# Nanobody swaps against Toxin HicA

Target, Toxin HicA (possibly one domain of it): MPKIPVITPRRLMKILRSLGFQKDHITGSHFVFYHPQTKKRAVVPRHLKDLPKGTLMSILREVGISKEEFGSLL

Starting nanobody, the first baseline: QVQLQESGGGLVQAGGSLRLSCAASGGTRGVVVMGWFRQAPGKEREFVAASSLYLGLTYYADSVRGRFTISRDNAKNTVYLEMNSLKPEDTAVYYCAAAYVFSDGRSSPSSYDFWGQGTQVTVSS

Structure prediction before any mutation:
């Protein structure tokens, strides 16, 4: 099982959009994404070059996507 | 790139059941939705069902809700359509479809990037 590589907020947001998430609003330092059918939110930092691994895993947990499933989307 | 192969079609009496399969191969990385459409003679291709591969969402046309069930086997890159209580009006060629983008859950054929060749389902009265 390959490790999840370091990814940018921009890459994560592209993946979220492909899954049907929509940008809901901005809270200064974060983009807030919302999925209209599952009602889940993803809060993505705006100004990081690379997402810390813990931050990425917290976002994935919130939206209900496993580490393995996320690897399939990269 | 992505290749879709349907199977499981055939002739069945009204009230009967069939299970369709659609196996995806080649470039399947990044596919996030798979679904089924059907086309009866002289009609436009119409939506039947779709499944979000990672979010647990399923969608059905009103005409099949409660009778058809879509499911998936991620290990085999395969989706299934269980068709129960079949009616003569379900007679059609059934097409599997797949997309890289789960745009709004719409039932439009234009939302899908790849298509199978179709499998015939015929329901006799």
């Amino acid at each position: 099982m390959p490790k999840i590589p370091v990814i940018t907020p921009r890459r994560l947001m592209k993946i979220l959009r492909s899954l049907g998430f929509q940008k809901d609003h901005i809270t200064g330092s974060h983009f807030v994404f919302y999925h209209p059918q599952t009602k889940k939110r993803a809060v993505v930092p705006r100004h990081l070059k690379d997402l810390p691994k813990g931050t990425l895993m917290s976002i994935l947990r919130e939206v209900g996507i496993s580490k393995e499933e996320f690897g399939s989307l990269l | 790139q992505v290749q879709l192969q349907e199977s499981g079609g055939g002739l069945v009496q009204a009230g009967g059941s069939l299970r369709l399969s659609c196996a995806a191969s080649g470039g399947t990385r990044g596919v996030v939705v798979m679904g089924w459409f059907r086309q009866a003679p002289g009609k436009e291709r119409e939506f039947v069902a779709a499944s979000s591969l990672y979010l647990g969402l399923t969608y059905y046309a009103d005409s099949v809700r409660g009778r058809f069930t879509i499911s998936r086997d991620n290990a085999k890159n395969t989706v299934y359509l269980e068709m129960n209580s079949l009616k003569p009006e379900d007679t059609a060629v059934y097409y599997c479809a797949a997309a890289y983008v789960f745009s709004d859950g719409r039932s439009s054929p234009s939302s899908y990037d790849f298509w199978g060749q179709g499998t015939q389902v015929t329901v006799s009265s």

Every structure and every binding outcome here comes from a structure prediction model; nothing was measured.

## Lysine for Arg29, tryptophan for Leu55, leucine for Asp104

What is the predicted verdict on lysine in place of Arg29, tryptophan in place of Leu55 and leucine in place of Asp104? Residues are numbered sequentially along each chain. In the baseline, the best design so far, Arg29 (CDR1) uses its side chain to hydrogen-bond the backbone of the target's Leu74. Leu55 (CDR2) packs against the target's Leu19, His35 and Ile65. Asp104 (CDR3) has no steady contact.

Result: unfavorable, with weaker binding predicted. The baseline stays. The model offers no pose it trusts, so new contacts can't be read. Tryptophan's bulk may suit Leu55's place poorly, but the three swaps came together.

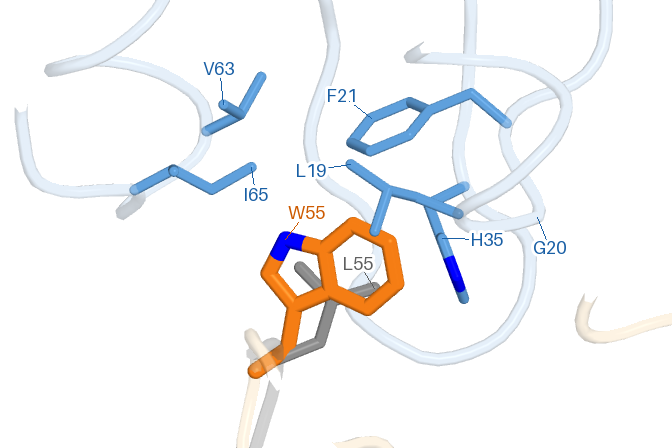
Tryptophan in place of Leu55, laid onto the earlier pose: old side chain gray, new one orange, target residues including Leu19, His35 and Ile65 blue. Each close-up shows one of several predicted models, with close polar atoms joined by dashes; a bond that most other predictions lack is treated as absent in the text.

## Histidine for Gly30, tyrosine for Leu55, asparagine for Tyr100

Is the candidate with histidine in place of Gly30, tyrosine in place of Leu55 and asparagine in place of Tyr100 a better predicted binder than the baseline? Gly30 (CDR1) pairs backbone to backbone with the target's Ser72, Leu55 fills the same greasy spot as before, and Tyr100 (CDR3) only grazes the target's Ser18.

Result: no, it is predicted to be the poorer binder, and the baseline stays. Again the pose is too uncertain to show what replaced the old contacts. One possible reason is that tyrosine brings a larger, more polar side chain to Leu55's nonpolar surroundings.

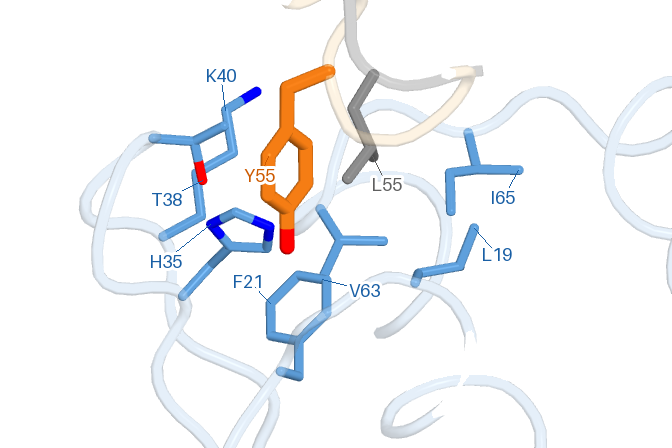
Tyrosine in place of Leu55, laid onto the earlier pose, with target residues including Leu19, His35 and Ile65.

## Glutamate for Tyr59, glycine for Val101, leucine for Phe102

What do glutamate in place of Tyr59, glycine in place of Val101 and leucine in place of Phe102 do to predicted affinity? Tyr59 (CDR2) packs on the target's Gln37 and hydrogen-bonds to it. Val101 (CDR3) lightly touches Ser18. Its neighbor Phe102 shares a backbone-to-backbone hydrogen bond with Ser18 and packs on Leu19.

Result: they reduce it, by prediction, and the baseline stays. No reliable contacts emerge for the new residues. Losing two aromatic rings may cost packing, though the glycine could matter too.

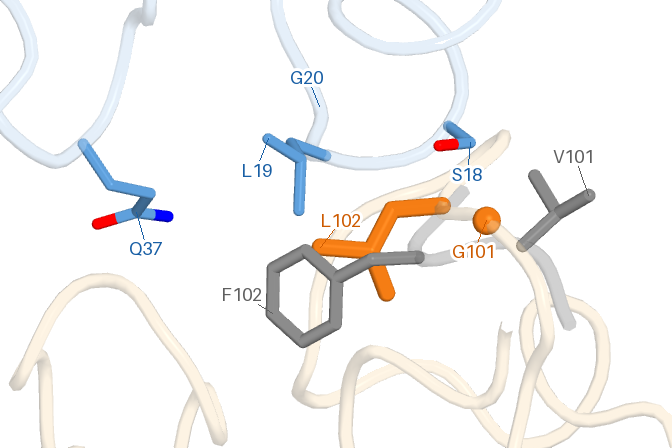
Leucine in place of Phe102 and glycine in place of Val101, near the target's Ser18, Leu19, Gly20 and Gln37.

## Isoleucine for Leu55, arginine for Tyr100, tyrosine for Phe102

How should isoleucine in place of Leu55, arginine in place of Tyr100 and tyrosine in place of Phe102 be ranked against the baseline? Leu55 rests on Leu19, His35 and Ile65; Tyr100 grazes Ser18; Phe102 has its Ser18 backbone bond and its packing on Leu19.

Result: above it, in predicted binding. All three swaps carry forward. Tyr102 keeps the old contacts, also packs on the target's Gly20 and Gln37, and hydrogen-bonds to Gln37. Ile55 is left packing on His35 alone, Arg100 still only grazes Ser18, and Tyr59 loses its packing on Gln37. The likely gain is tyrosine's hydroxyl, which adds polarity while the ring remains.

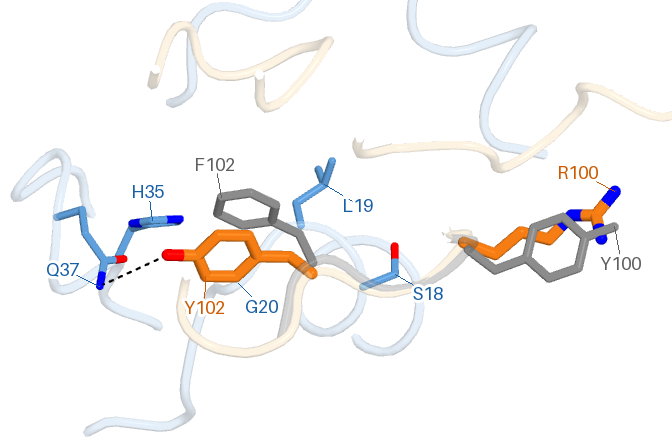
Tyrosine in place of Phe102 and arginine in place of Tyr100, with the target's Ser18, Leu19, Gly20, His35 and Gln37.

## Isoleucine for Val32, serine for Leu57, leucine for Pro109

Do isoleucine in place of Val32, serine in place of Leu57 and leucine in place of Pro109 compromise predicted recognition of the target? Val32 (CDR1) packs on Leu19. Leu57 (CDR2) packs on the target's Gln37 and Thr38. Pro109 (CDR3) touches nothing steadily.

Result: yes, recognition is predicted to be badly compromised, and the baseline stays. The model finds no dependable pose. Serine gives up most of leucine's nonpolar surface, a plausible cost, but any of the three could contribute.

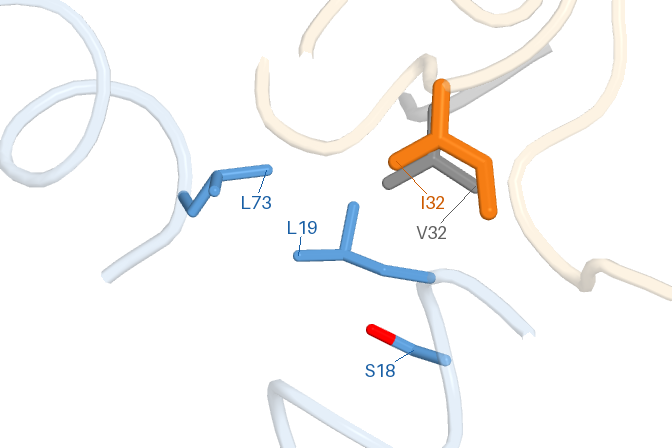
Isoleucine in place of Val32, beside the target's Ser18, Leu19 and Leu73.

## Arginine for Tyr54, tryptophan for Tyr102, glycine for Asp104

What is the predicted effect of arginine in place of Tyr54, tryptophan in place of Tyr102 and glycine in place of Asp104? Tyr54 (CDR2) now packs on the target's Leu19, Ile65, Glu69 and Leu73. Tyr102 holds Ser18 and Gln37 by hydrogen bonds and packs on Leu19, Gly20 and Gln37. Asp104 has no steady contact.

Result: negative, and strongly so by prediction. The baseline stays, and the new contacts remain unresolved. Arginine's charge may sit badly among those leucines and the isoleucine, even with Glu69 nearby.

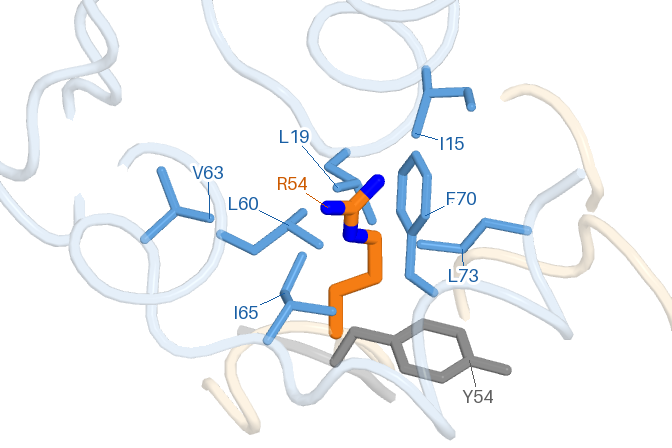
Arginine in place of Tyr54, laid onto the earlier pose, with target residues including Leu19, Ile65 and Leu73.

## Alanine for Gly30, arginine for Tyr54, asparagine for Leu57

What is the predicted verdict on alanine in place of Gly30, arginine in place of Tyr54 and asparagine in place of Leu57? At stake are Gly30's backbone bond with Ser72, Tyr54's broad packing around Leu19 and Leu73, and Leu57's packing on Gln37 and Thr38.

Result: unfavorable, with far weaker binding predicted. The baseline stays, and no trustworthy pose shows where the new side chains go. Two nonpolar or aromatic surfaces become charged or polar, which probably costs packing.

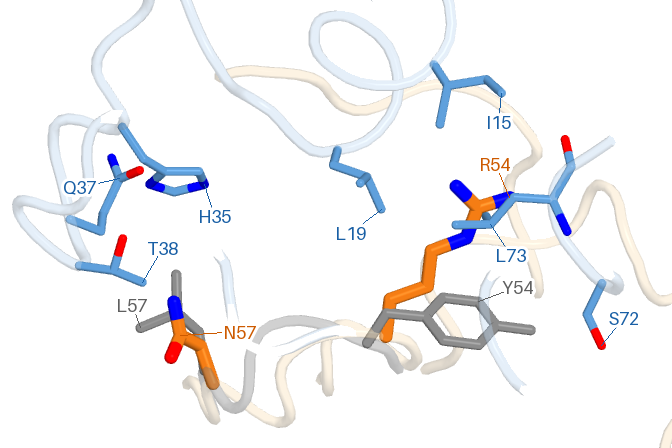
Arginine in place of Tyr54 and asparagine in place of Leu57, laid onto the earlier pose, near target residues including Leu19, Gln37, Thr38 and Leu73.

## Methionine for Arg29, valine for Tyr54, threonine for Tyr102

Is the candidate with methionine in place of Arg29, valine in place of Tyr54 and threonine in place of Tyr102 a better predicted binder than the baseline? Arg29 bonds to Leu74's backbone, Tyr54 packs on Leu19, Ile65, Glu69 and Leu73, and Tyr102 anchors at Ser18 and Gln37.

Result: no, it is predicted to be a much poorer binder. The baseline stays, and the interface can't be modelled with confidence. Both tyrosines lose their rings, so reduced packing is a reasonable inference.

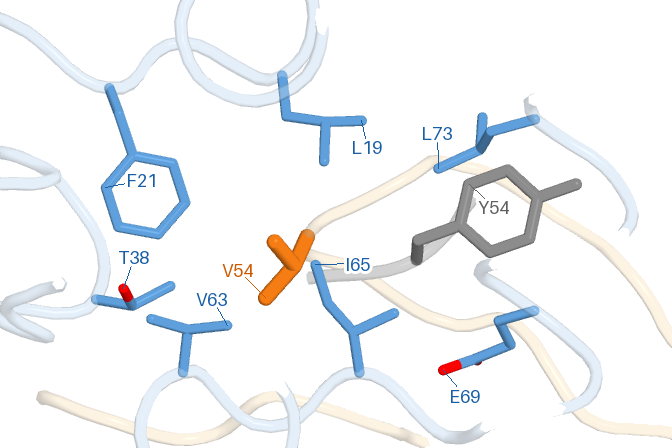
Valine in place of Tyr54, with target residues including Leu19, Ile65, Glu69 and Leu73.

## Methionine for Tyr54, asparagine for Val101, serine for Tyr102

What do methionine in place of Tyr54, asparagine in place of Val101 and serine in place of Tyr102 do to predicted affinity? The two tyrosines make the contacts just described, while Val101 only brushes Ser18.

Result: they reduce it sharply, by prediction, and the baseline stays. No new contacts can be trusted. Serine keeps a hydroxyl but has no ring, which may leave the surface around Leu19 poorly covered.

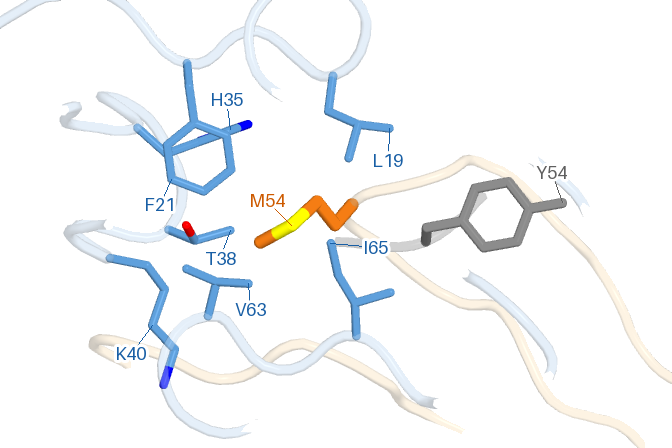
Methionine in place of Tyr54, with target residues including Leu19, His35 and Ile65.

## Phenylalanine for Tyr59, tryptophan for Val101, leucine for Arg106

How should phenylalanine in place of Tyr59, tryptophan in place of Val101 and leucine in place of Arg106 be ranked against the baseline? Tyr59 now only skims Gln37, Val101 only brushes Ser18, and Arg106 (CDR3) has no steady contact.

Result: above it, in predicted binding. All three swaps carry forward. Trp101 packs on the target's Arg17 and Ser18, and Tyr102 adds packing on His35. Phe59 and Leu106 make no steady contact. Tryptophan's large aromatic surface is the likeliest visible source of the gain, though the others aren't ruled out.

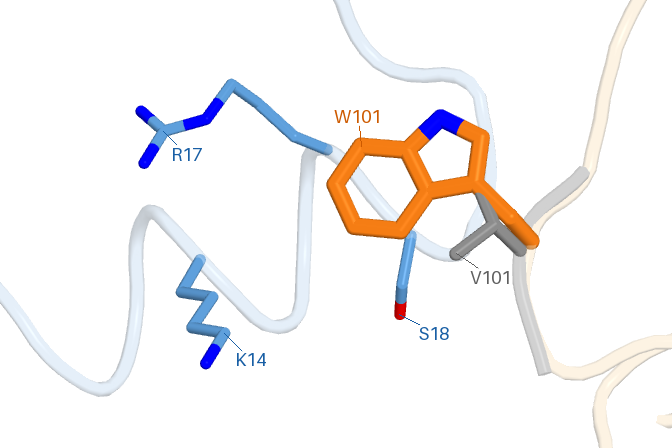
Tryptophan in place of Val101, with the target's Lys14, Arg17 and Ser18.

## Threonine for Tyr54, serine for Arg100, methionine for Asp104

Do threonine in place of Tyr54, serine in place of Arg100 and methionine in place of Asp104 compromise predicted recognition? Tyr54 has its broad packing, while Arg100 and Asp104 make only slight contact with Ser18 and Gln37 respectively.

Result: yes, severely, by prediction. The baseline stays, and the model gives no firm picture of the new contacts. Threonine is smaller than tyrosine and has no ring, so lost packing is the simplest inference.

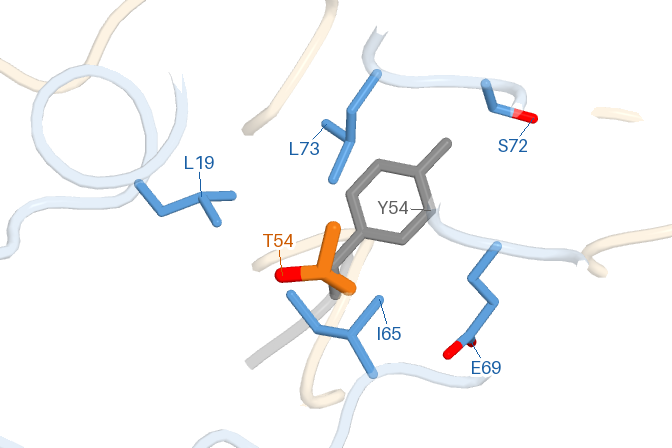
Threonine in place of Tyr54, laid onto the earlier pose, with the target's Leu19, Ile65, Glu69, Ser72 and Leu73.

## Glutamine for Asp104, tyrosine for Gly105, lysine for Ser111

What is the predicted effect of glutamine in place of Asp104, tyrosine in place of Gly105 and lysine in place of Ser111? All three sit in CDR3. Asp104 skims Gln37; the other two have no steady contact.

Result: positive, by prediction. All three swaps carry forward. Yet Gln104 still only skims Gln37, and Tyr105 and Lys111 touch nothing steadily. The contacts don't explain the gain.

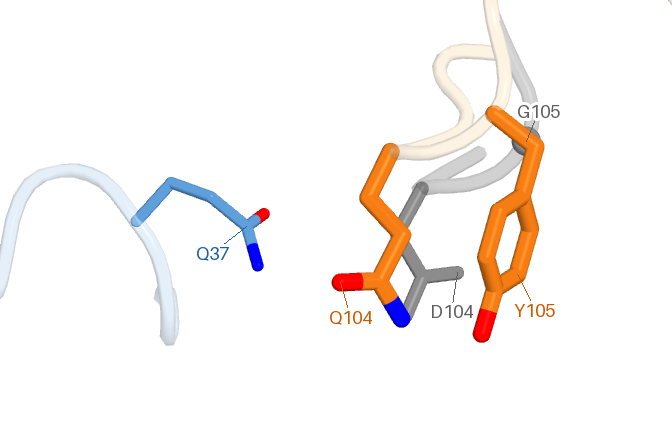
Glutamine in place of Asp104 and tyrosine in place of Gly105, with the target's Gln37.

## Isoleucine for Val32, arginine for Tyr54, valine for Ile55

What is the predicted verdict on isoleucine in place of Val32, arginine in place of Tyr54 and valine in place of Ile55? Val32 packs on Leu19, Ile55 on Leu19 and His35, and Tyr54 on Leu19, Ile65, Glu69 and Leu73.

Result: unfavorable, with far weaker binding predicted. The baseline stays, without a reliable pose for the candidate. The other two swaps keep nonpolar side chains, so arginine's charge is the most drastic change, though not a proven cause.

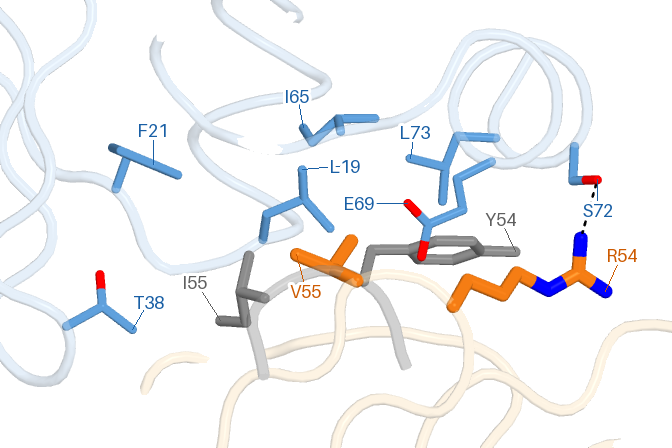
Arginine in place of Tyr54 and valine in place of Ile55, near target residues including Leu19, Ile65, Glu69 and Leu73.

## Phenylalanine for Tyr54, tyrosine for Trp101, glycine for Tyr105

Is the candidate with phenylalanine in place of Tyr54, tyrosine in place of Trp101 and glycine in place of Tyr105 a better predicted binder than the baseline? Tyr54 has its usual packing, Trp101 packs on Arg17 and Ser18, and Tyr105 has no steady contact.

Result: no, it is predicted to be the poorer binder, and the baseline stays. This time the contacts are readable: Phe54 keeps Tyr54's partners and adds Ser72, while Tyr101 still packs on Arg17 and Ser18. They don't account for the loss.

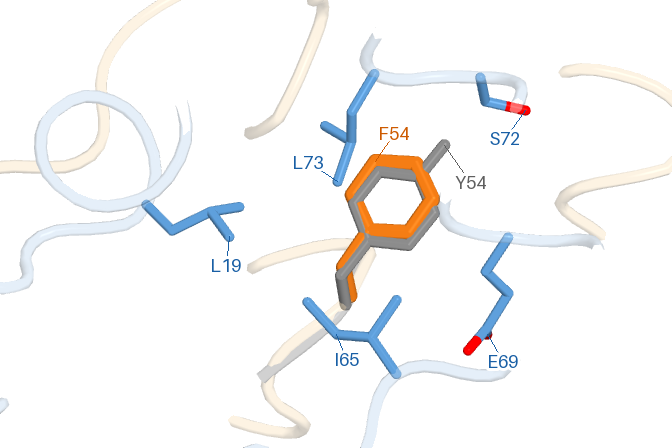
Phenylalanine in place of Tyr54, with the target's Leu19, Ile65, Glu69, Ser72 and Leu73.

## Lysine for Arg29, serine for Leu57, glutamine for Tyr102

What do lysine in place of Arg29, serine in place of Leu57 and glutamine in place of Tyr102 do to predicted affinity? Arg29 bonds to Leu74's backbone and packs on that residue. Leu57 packs on Gln37 and Thr38. Tyr102 bonds with Ser18 and Gln37 and packs on Leu19, Gly20, His35 and Gln37.

Result: they reduce it greatly, by prediction. The baseline stays, and the replacement contacts are unknown. Glutamine is polar but not aromatic, so it may not replace tyrosine's packing.

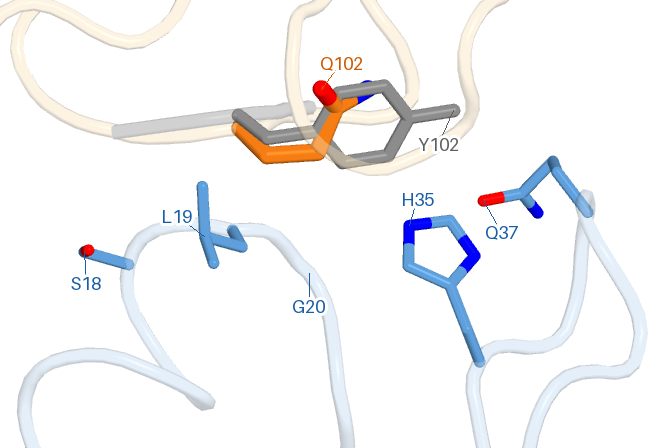
Glutamine in place of Tyr102, laid onto the earlier pose, with the target's Ser18, Leu19, Gly20, His35 and Gln37.

## Lysine for Arg29, leucine for Tyr54, tyrosine for Arg100

How should lysine in place of Arg29, leucine in place of Tyr54 and tyrosine in place of Arg100 be ranked against the baseline? Arg29 holds Leu74, Tyr54 packs on Leu19, Ile65, Glu69 and Leu73, and Arg100 grazes Ser18.

Result: far below it, in predicted binding. The baseline stays, and no confident contacts replace the old ones. Leucine is nonpolar but lacks a ring, which hints that greasiness alone may not be enough at position 54.

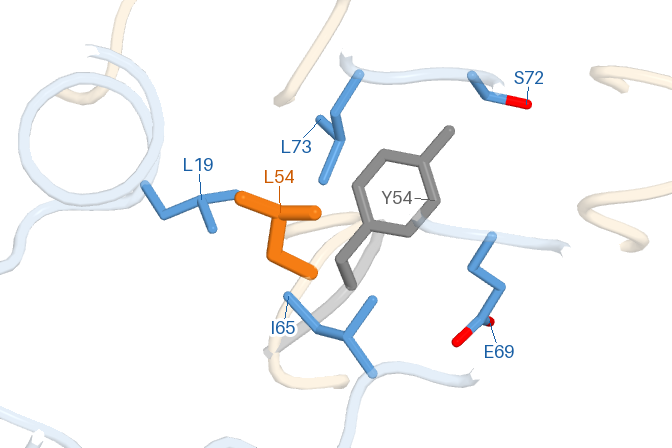
Leucine in place of Tyr54, laid onto the earlier pose, with the target's Leu19, Ile65, Glu69, Ser72 and Leu73.

## The overall best

The best design is the baseline that gained Gln104, Tyr105 and Lys111. It is predicted to bind far better than the starting nanobody, through an interface modelled with moderate confidence.

Final nanobody: QVQLQESGGGLVQAGGSLRLSCAASGGTRGVVVMGWFRQAPGKEREFVAASSLYIGLTFYADSVRGRFTISRDNAKNTVYLEMNSLKPEDTAVYYCAAARWYSQYLSSPSKYDFWGQGTQVTVSS

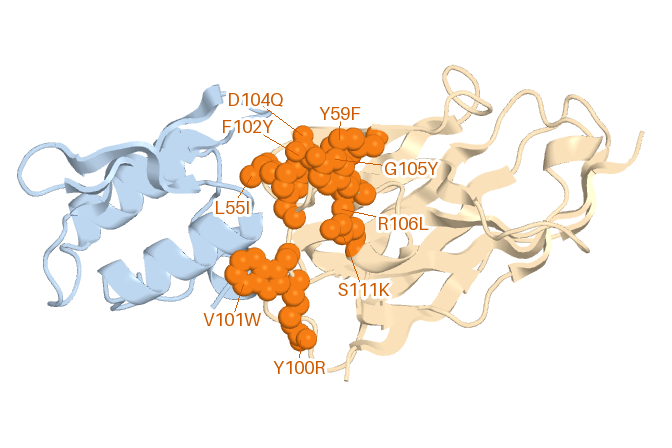
The whole final complex, target pale blue and binder pale orange, with side chains that differ from the start as orange spheres.

## What this target wants from a binder

The predictions favor an aromatic, partly polar residue at binder position 102: tyrosine packs around the target's Leu19 and bonds to Gln37, and every candidate replacing it fares far worse. They also favor tyrosine at 54, against Leu19, Ile65, Glu69 and Leu73. Phenylalanine's candidate loses less there than those with arginine or nonaromatic residues.

At 101, tryptophan over Arg17 and Ser18 appears in a gain, while candidates with glycine, asparagine or tyrosine lose. Position 55 seems to want a mid-sized nonpolar side chain; isoleucine is the one carried forward. Keeping Val32, Leu57, Gly30 and Arg29 is the safer choice, since every candidate changing them loses.

What to avoid, then, is charge at 54, loss of the ring at 54 or 102, and polar replacements at 57. Because swaps always came in threes, these are leanings, not isolated effects. The gain with Gln104, Tyr105 and Lys111 is a reminder that contacts don't explain everything.